# A nanobody against retinol binding protein 7

The nanobody covers a surface of retinol binding protein 7 where helices meet neighboring loops, mixing hydrophobic side chains with polar and charged ones.

Target sequence: MPADLSGTWNLVSSDNFEGYMLALGIDFATRKIAKLLKPQKVIEQNGDSFTIHTNSSLRNYLVKFKVGEEFDEDNKGLDNRKCKSLVTWDNDRLTCVQKGEKKNRGWTHWIEGDELHLEMFCEGQVCKQTFQRA

Starting nanobody: QVQLQESGGGLVQPGGSLRLSCAASGDVLSIKVMGWYRQSPGKQRELVATIESDGTTKHVYSVKGRFTISRENAKNAWYLQMNSLKPEDTGVYYCHAAQSLSRSSWGQGTQVTVSS

Predicted structure:
């Protein structure tokens, strides 16, 4: 059975978010502000279908997908790039490949104990985030 | 489009006070976070303080207790009250309006000089 990532998750720690944002072309001032924000993730999981909200003062982002089905993703309010994105399970890790202009772009979410872990990657930069249940 | 104009800079003695103003025009309602930044000679521009649309403020450690960011919605203006000024506060001060992670605007800056 795949992992159950459902829940409301508050950011606890973030490593190299500035490097990830720099790889995406986010400007200096905005990167400094964004580092101060503590987003909340709300994950709704129903079988293979996901709705993920990532909300903060500077961005509210919604992505909906079905595991195994490629979808068009518009990264509104981040770098505004459009991607062909595909989410699959790698054991208990939910893994996304975001194909587009930026190479080696994607993310992985997984559970360890009571924590939700996220890695976001783009062109050699890896941002690691840890969330706890609200 | 958001346009920003700073004012209120000048020469002041150590221990003195200044109030910087940032007047915004254009698509002002789209501003989510307003920030003040400063740039000392030979150094990178650094964040000083932020105020979010809900009124939440944050100040960097070096200015906490001395500087206060605020806003006046009726005038589309933001302020930086600077008290107990030190020579190390010398620099060009900029306001910055963030509309999203990918859309923002800078003012042209106002010089603050703290010298005896």
């Amino acid at each position: 059975m795949p992992a159950d990532l459902s829940g409301t998750w508050n950011l606890v720690s973030s490593d190299n978010f500035e490097g990830y944002m720099l790889a995406l072309g986010i400007d200096f001032a905005t990167r400094k502000i964004a580092k101060l924000l503590k987003p909340q993730k709300v994950i709704e999981q129903n079988g293979d279908s996901f709705t993920i909200h990532t909300n903060s003062s500077l961005r509210n982002y919604l992505v909906k997908f079905k595991v195994g089905e490629e979808f068009d993703e518009d990264n509104k309010g981040l770098d505004n790039r459009k991607c062909k994105s595909l989410v699959t399970w790698d054991n208990d890790r939910l893994t996304c490949v975001q194909k587009g202009e930026k190479k080696n772009r994607g993310w992985t979410h997984w559970i360890e104990g009571d924590e939700l872990h996220l890695e976001m990657f783009c062109e050699g930069q890896v941002c690691k985030q840890t969330f706890q249940r609200a | 489009q958001v346009q920003l104009q700073e004012s209120g800079g000048g020469l002041v003695q150590p221990g003195g006070s200044l109030r910087l103003s940032c007047a915004a025009s254009g698509d002002v309602l789209s501003i989510k976070v307003m920030g003040w930044y400063r740039q000392s000679p030979g150094k990178q521009r650094e964040l000083v303080a932020t105020i979010e649309s809900d009124g939440t403020t944050k100040h960097v450690y070096s200015v906490k207790g001395r500087f206060t960011i605020s806003r006046e919605n009726a005038k589309n203006a933001w302020y930086l009250q600077m008290n107990s000024l030190k020579p190390e506060d010398t620099g060009v001060y900029y306001c910055h309006a963030a509309q999203s992670l990918s859309r923002s605007s800078w003012g042209q800056g106002t010089q603050v000089t703290v010298s005896s």

All structures and binding effects here are computed predictions, not measurements. Numbering runs sequentially along each chain rather than by an antibody scheme. Each design makes one substitution in the parent, the best nanobody so far.

## 1. K58D

Q: Is K58D worth synthesizing for tighter binding?

A: No, it is predicted to bind far worse. In the parent, K58 in CDR2 rests against target L36. Aspartate shortens the side chain and reverses its charge, and either could matter. The design has no reliably modelled pose, so its contacts are unknown.

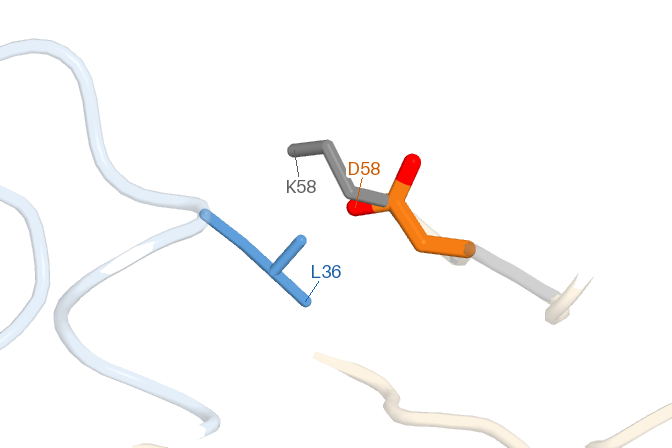
K58D laid onto the parent's pose, with the old side chain gray, the new one orange and target L36 blue. Each close-up shows one of several predicted models, with close polar atoms joined by dashes; the text counts only contacts that most of the models share.

## 2. S102L

Q: Quick check on S102L: gain, loss, or wash?

A: A predicted wash. S102 in CDR3 hydrogen-bonds to target N80. Leucine instead lies against target L78, D79 and N80, and the backbone hydrogen bond between binder L101 and target G77 disappears. Added packing may offset the lost bonds.

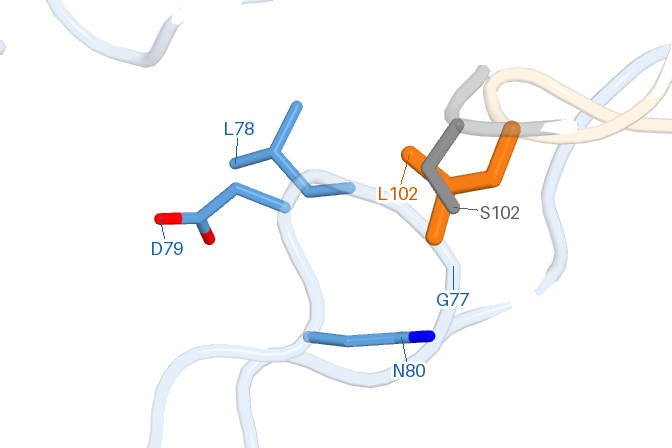
S102L beside target G77, L78, D79 and N80.

## 3. H96D

Q: Is H96D deleterious to binding?

A: Yes, it is modelled as deleterious. Both histidine and aspartate at this CDR3 position touch target A29, and binder L101 gains contact with target A34. The cost may come from placing a negative charge near target D27.

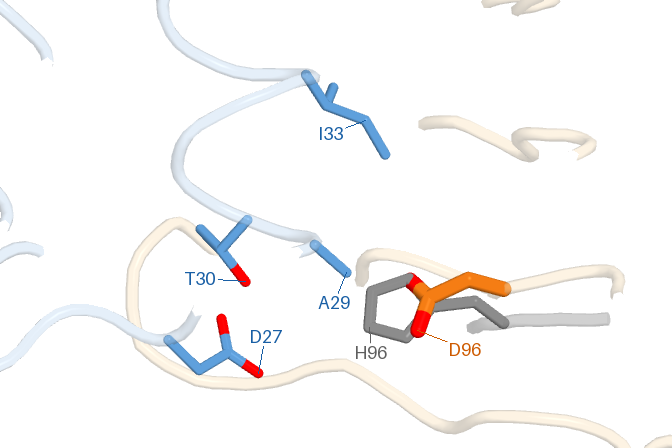
H96D with target D27, A29, T30 and I33.

## 4. S104R

Q: Could you tell me whether S104R tends to improve or spoil binding?

A: It is expected to spoil it. S104 in CDR3 only grazes target D27 and T30, whereas arginine forms a salt bridge with D27. Binder K32 gains contact with target S57, but binder L101 loses its backbone bond to target G77. Accommodating arginine may cost more than the salt bridge returns.

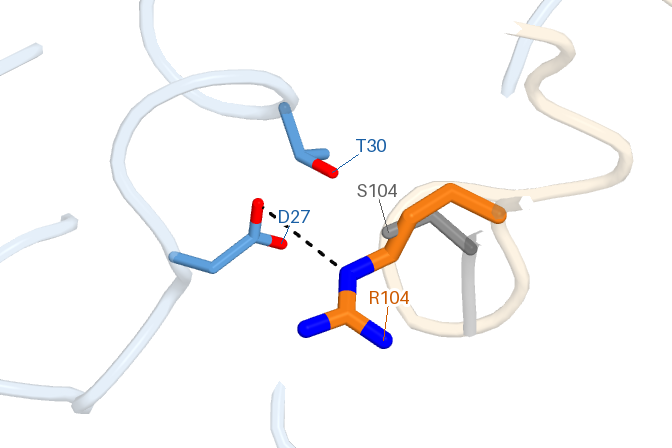
S104R near target D27 and T30.

## 5. H96Y

Q: Does H96Y disrupt association with the target?

A: No, predicted association improves, and this design becomes the parent. Histidine contacts only target A29. Tyrosine lies against A29, T30 and I33 and hydrogen-bonds to D27 and T30, including the T30 backbone. Its larger ring and hydroxyl appear to suit this partly polar patch. Binder T50, A98 and W106 also gain contacts with target I33, L58 and F28, respectively.

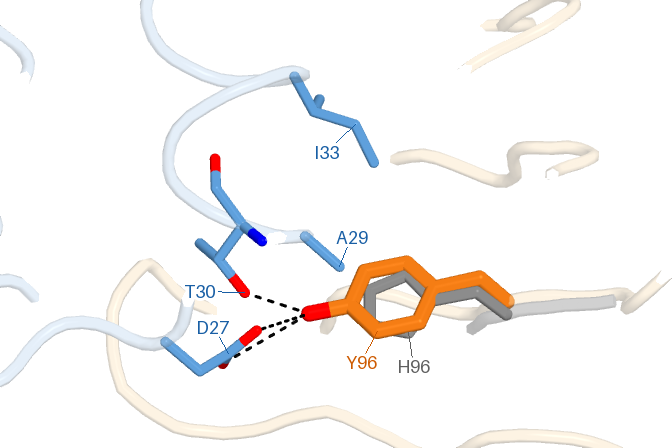
H96Y alongside target D27, A29, T30 and I33.

## 6. E52Q

Q: Is E52Q worth making if I want tighter binding?

A: Probably not; computed binding looks unchanged. Like glutamate, glutamine at this CDR2 position touches target L37 and S57 and hydrogen-bonds to S57, suggesting that the charge is dispensable. Binder A98 loses contact with target L58 at no evident cost.

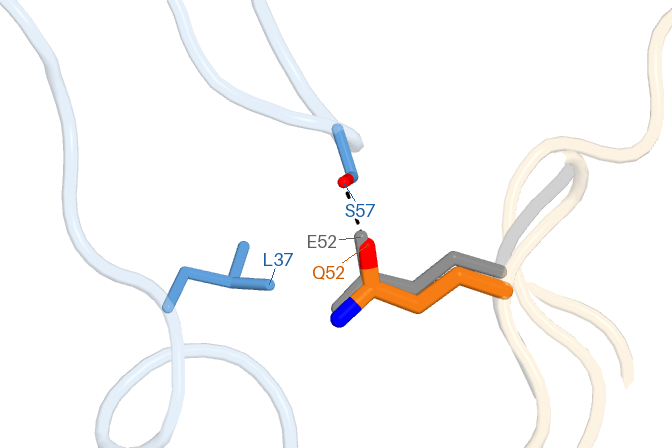
E52Q beside target L37 and S57.

## 7. T50S

Q: Is T50S a gain, a loss, or a wash?

A: A wash, as modelled. T50 in CDR2 leans on target I33, while serine, lacking the methyl group, only brushes I33 and L36. Binder L47 picks up contact with I33, which may compensate.

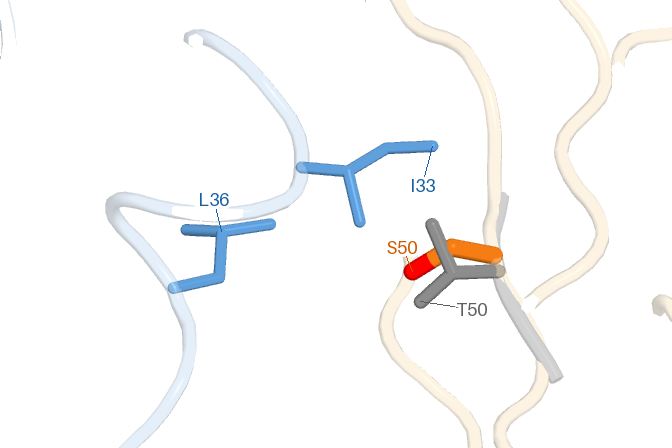
T50S near target I33 and L36.

## 8. V33W

Q: Does V33W harm binding?

A: Yes, the predicted harm is large. V33 in CDR1 sits against target I33 and L58. Tryptophan additionally reaches target L36, L37 and S57, hydrogen-bonding to S57, and binder L101 gains target A34. However, binder Y37 loses target I33, and binder Y96 loses its bond to target D27 and its packing against T30. The bulky ring probably unsettles the surrounding fit.

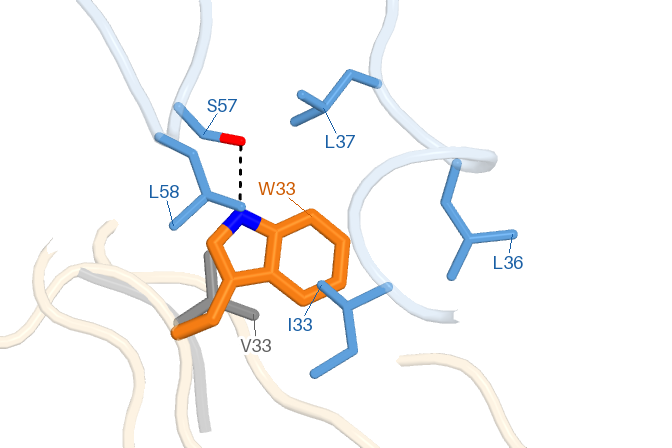
V33W with target I33, L36, L37, S57 and L58.

## 9. S102E

Q: Would S102E tend to improve or spoil binding?

A: It is predicted to spoil it. Glutamate keeps serine's hydrogen bond to target N80, but binder L101 loses its backbone bond to target G77, and binder Y96 loses its bond to target D27 and its packing against T30. Since leucine is tolerated here, negative charge near target D79 is a likelier cause than size alone.

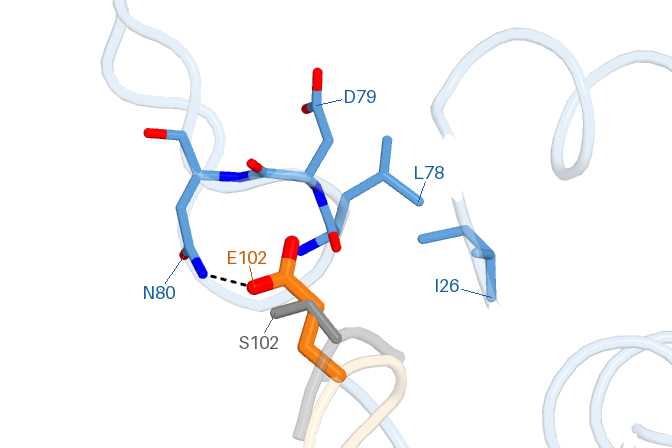
S102E with target I26, L78, D79 and N80.

## 10. Y96F

Q: Does Y96F disrupt association?

A: Yes, modelled association weakens. Phenylalanine still meets target A29, T30 and I33, but without the hydroxyl it forms no hydrogen bonds to D27 or T30. Binder R45 and W106 also lose contact with target F28. The ring alone apparently cannot deliver tyrosine's full benefit.

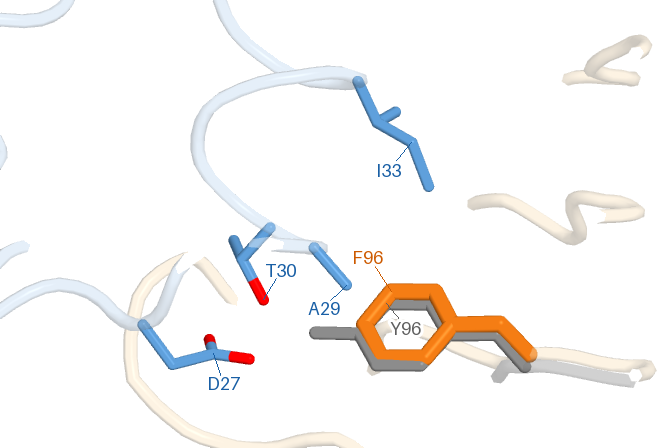
Y96F beside target D27, A29, T30 and I33.

## 11. E52A

Q: For tighter binding, is E52A worth synthesizing?

A: Probably not; predicted binding is about the same. Alanine gives up the hydrogen bond to target S57 and the contact with L37, and scarcely reaches S57. Binder A98 again loses target L58. Together with E52Q, this suggests that position 52 contributes little despite its hydrogen bond.

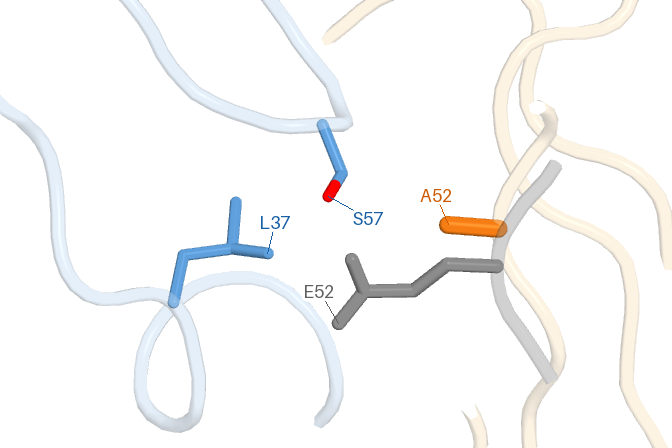
E52A near target L37 and S57.

## 12. S104G

Q: Quick check on S104G: gain, loss, or wash?

A: A predicted gain, and this design becomes the parent. Serine skims target D27 and T30, while glycine makes no lasting target contact. Binder Y37 gains target F28, although binder Y96 loses its packing against target T30 and its bond to that residue's backbone. The contacts do not readily explain the gain; glycine may let CDR3 adopt a more comfortable shape.

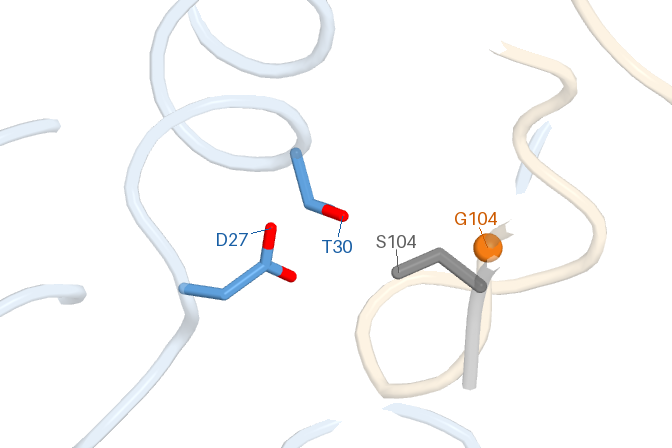
S104G beside target D27 and T30.

## 13. Y96H

Q: Is Y96H deleterious in this parent?

A: Yes, computed binding is far worse. Restoring histidine leaves only the contact with target A29, removing the packing against I33 and the hydrogen bonds to D27 and T30. Binder E52 and A98 also lose target L37 and L58, respectively. Tyrosine's reach seems to remain important with G104 in the binder.

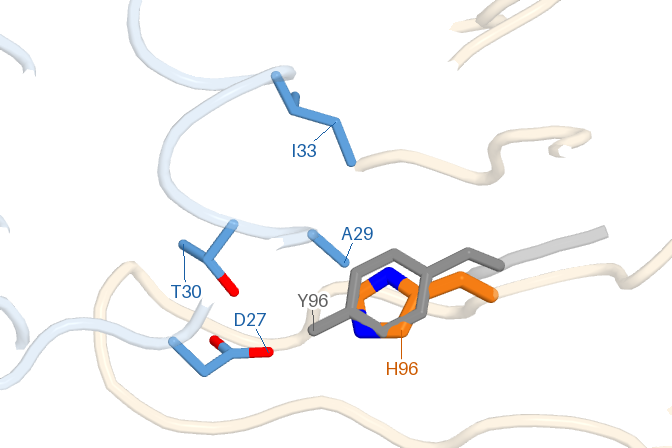
Y96H with target D27, A29, T30 and I33.

## 14. S100V

Q: Could you say whether S100V improves or spoils binding?

A: It is expected to spoil it. Serine and valine at this CDR3 position both make only glancing contact with target T30, L58 and G77, so the contacts leave the loss unexplained. Branched valine might constrain the loop unfavorably.

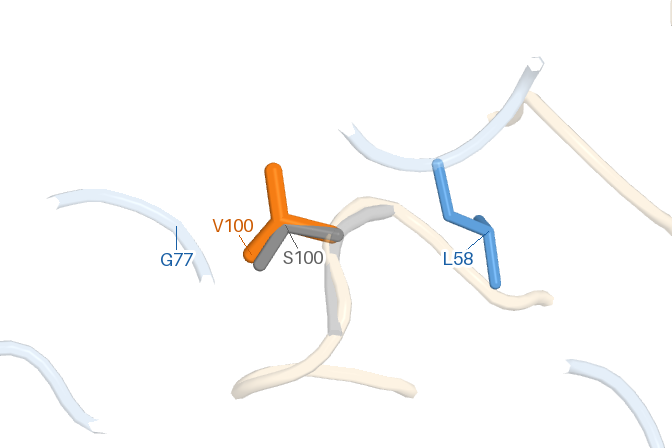
S100V near target L58 and G77.

## 15. G35I

Q: Does G35I disrupt the nanobody's association with the target?

A: Yes, severe disruption is predicted. G35 in CDR1 hardly meets target I33. Isoleucine makes that contact, but binder V33 and Y37 both lose theirs with I33, and binder E52 loses target L37. Glycine probably leaves room for the target helix to approach closely.

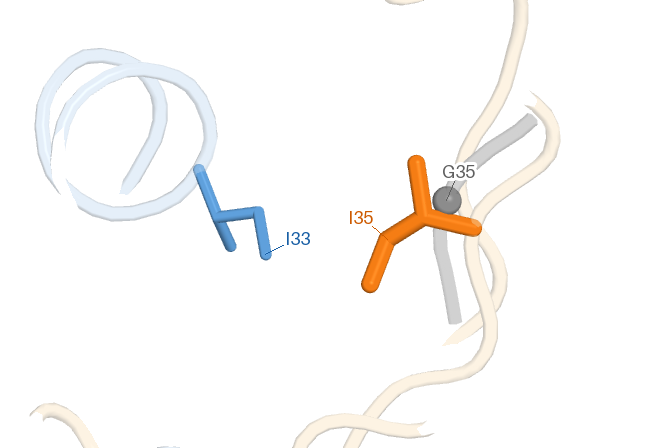
G35I beside target I33.

## 16. L101F

Q: Is L101F worth synthesizing for tighter binding?

A: Yes, it is predicted to bind far better, and it is kept. L101 in CDR3 contacts target T30, L58, R59 and L78. Phenylalanine drops T30, adds F17, M21, A34 and G77, and preserves the backbone bond to G77. Binder S100 gains contact with target G77, and binder S102 gains a backbone bond to target L78, though binder V33 and A98 lose target L58. The aromatic ring appears to fill a hydrophobic pocket between helices and loops more completely than leucine.

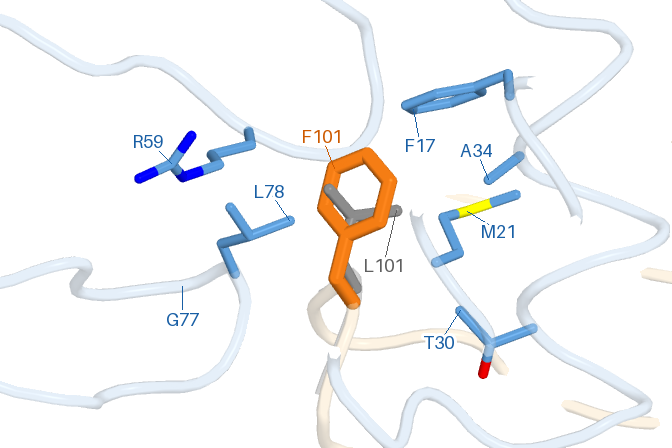
L101F among target F17, M21, T30, A34, R59, G77 and L78.

## What the target wants

The best design is H96Y/L101F/S104G, which has a confidently modelled interface and is predicted to bind far better than the start.

Final nanobody: QVQLQESGGGLVQPGGSLRLSCAASGDVLSIKVMGWYRQSPGKQRELVATIESDGTTKHVYSVKGRFTISRENAKNAWYLQMNSLKPEDTGVYYCYAAQSFSRGSWGQGTQVTVSS

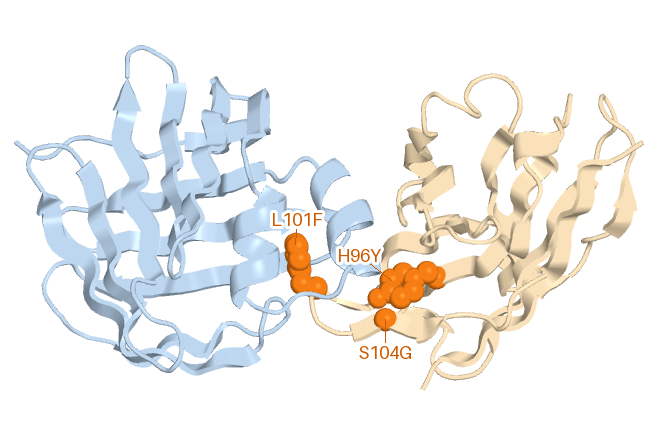
The final complex, with the target pale blue, the binder pale orange and the substituted side chains as orange spheres.

The predictions favor two aromatic anchors in CDR3. Tyrosine at 96 covers target A29 and I33 while hydrogen-bonding to D27 and T30. Phenylalanine at 101 reaches target F17 and M21 while its backbone bonds to G77.

Around these anchors, they favor a binder with compact V33, glycine at 35 and 104, serine at 100 and lysine at 58. Position 50 tolerates serine, 52 glutamine or alanine, and 102 leucine.

They disfavor added bulk at binder positions 33 and 35, acidic side chains at 58, 96 and 102, valine at 100 and arginine at 104. A new contact seems to help most when the neighboring residues can keep their fit.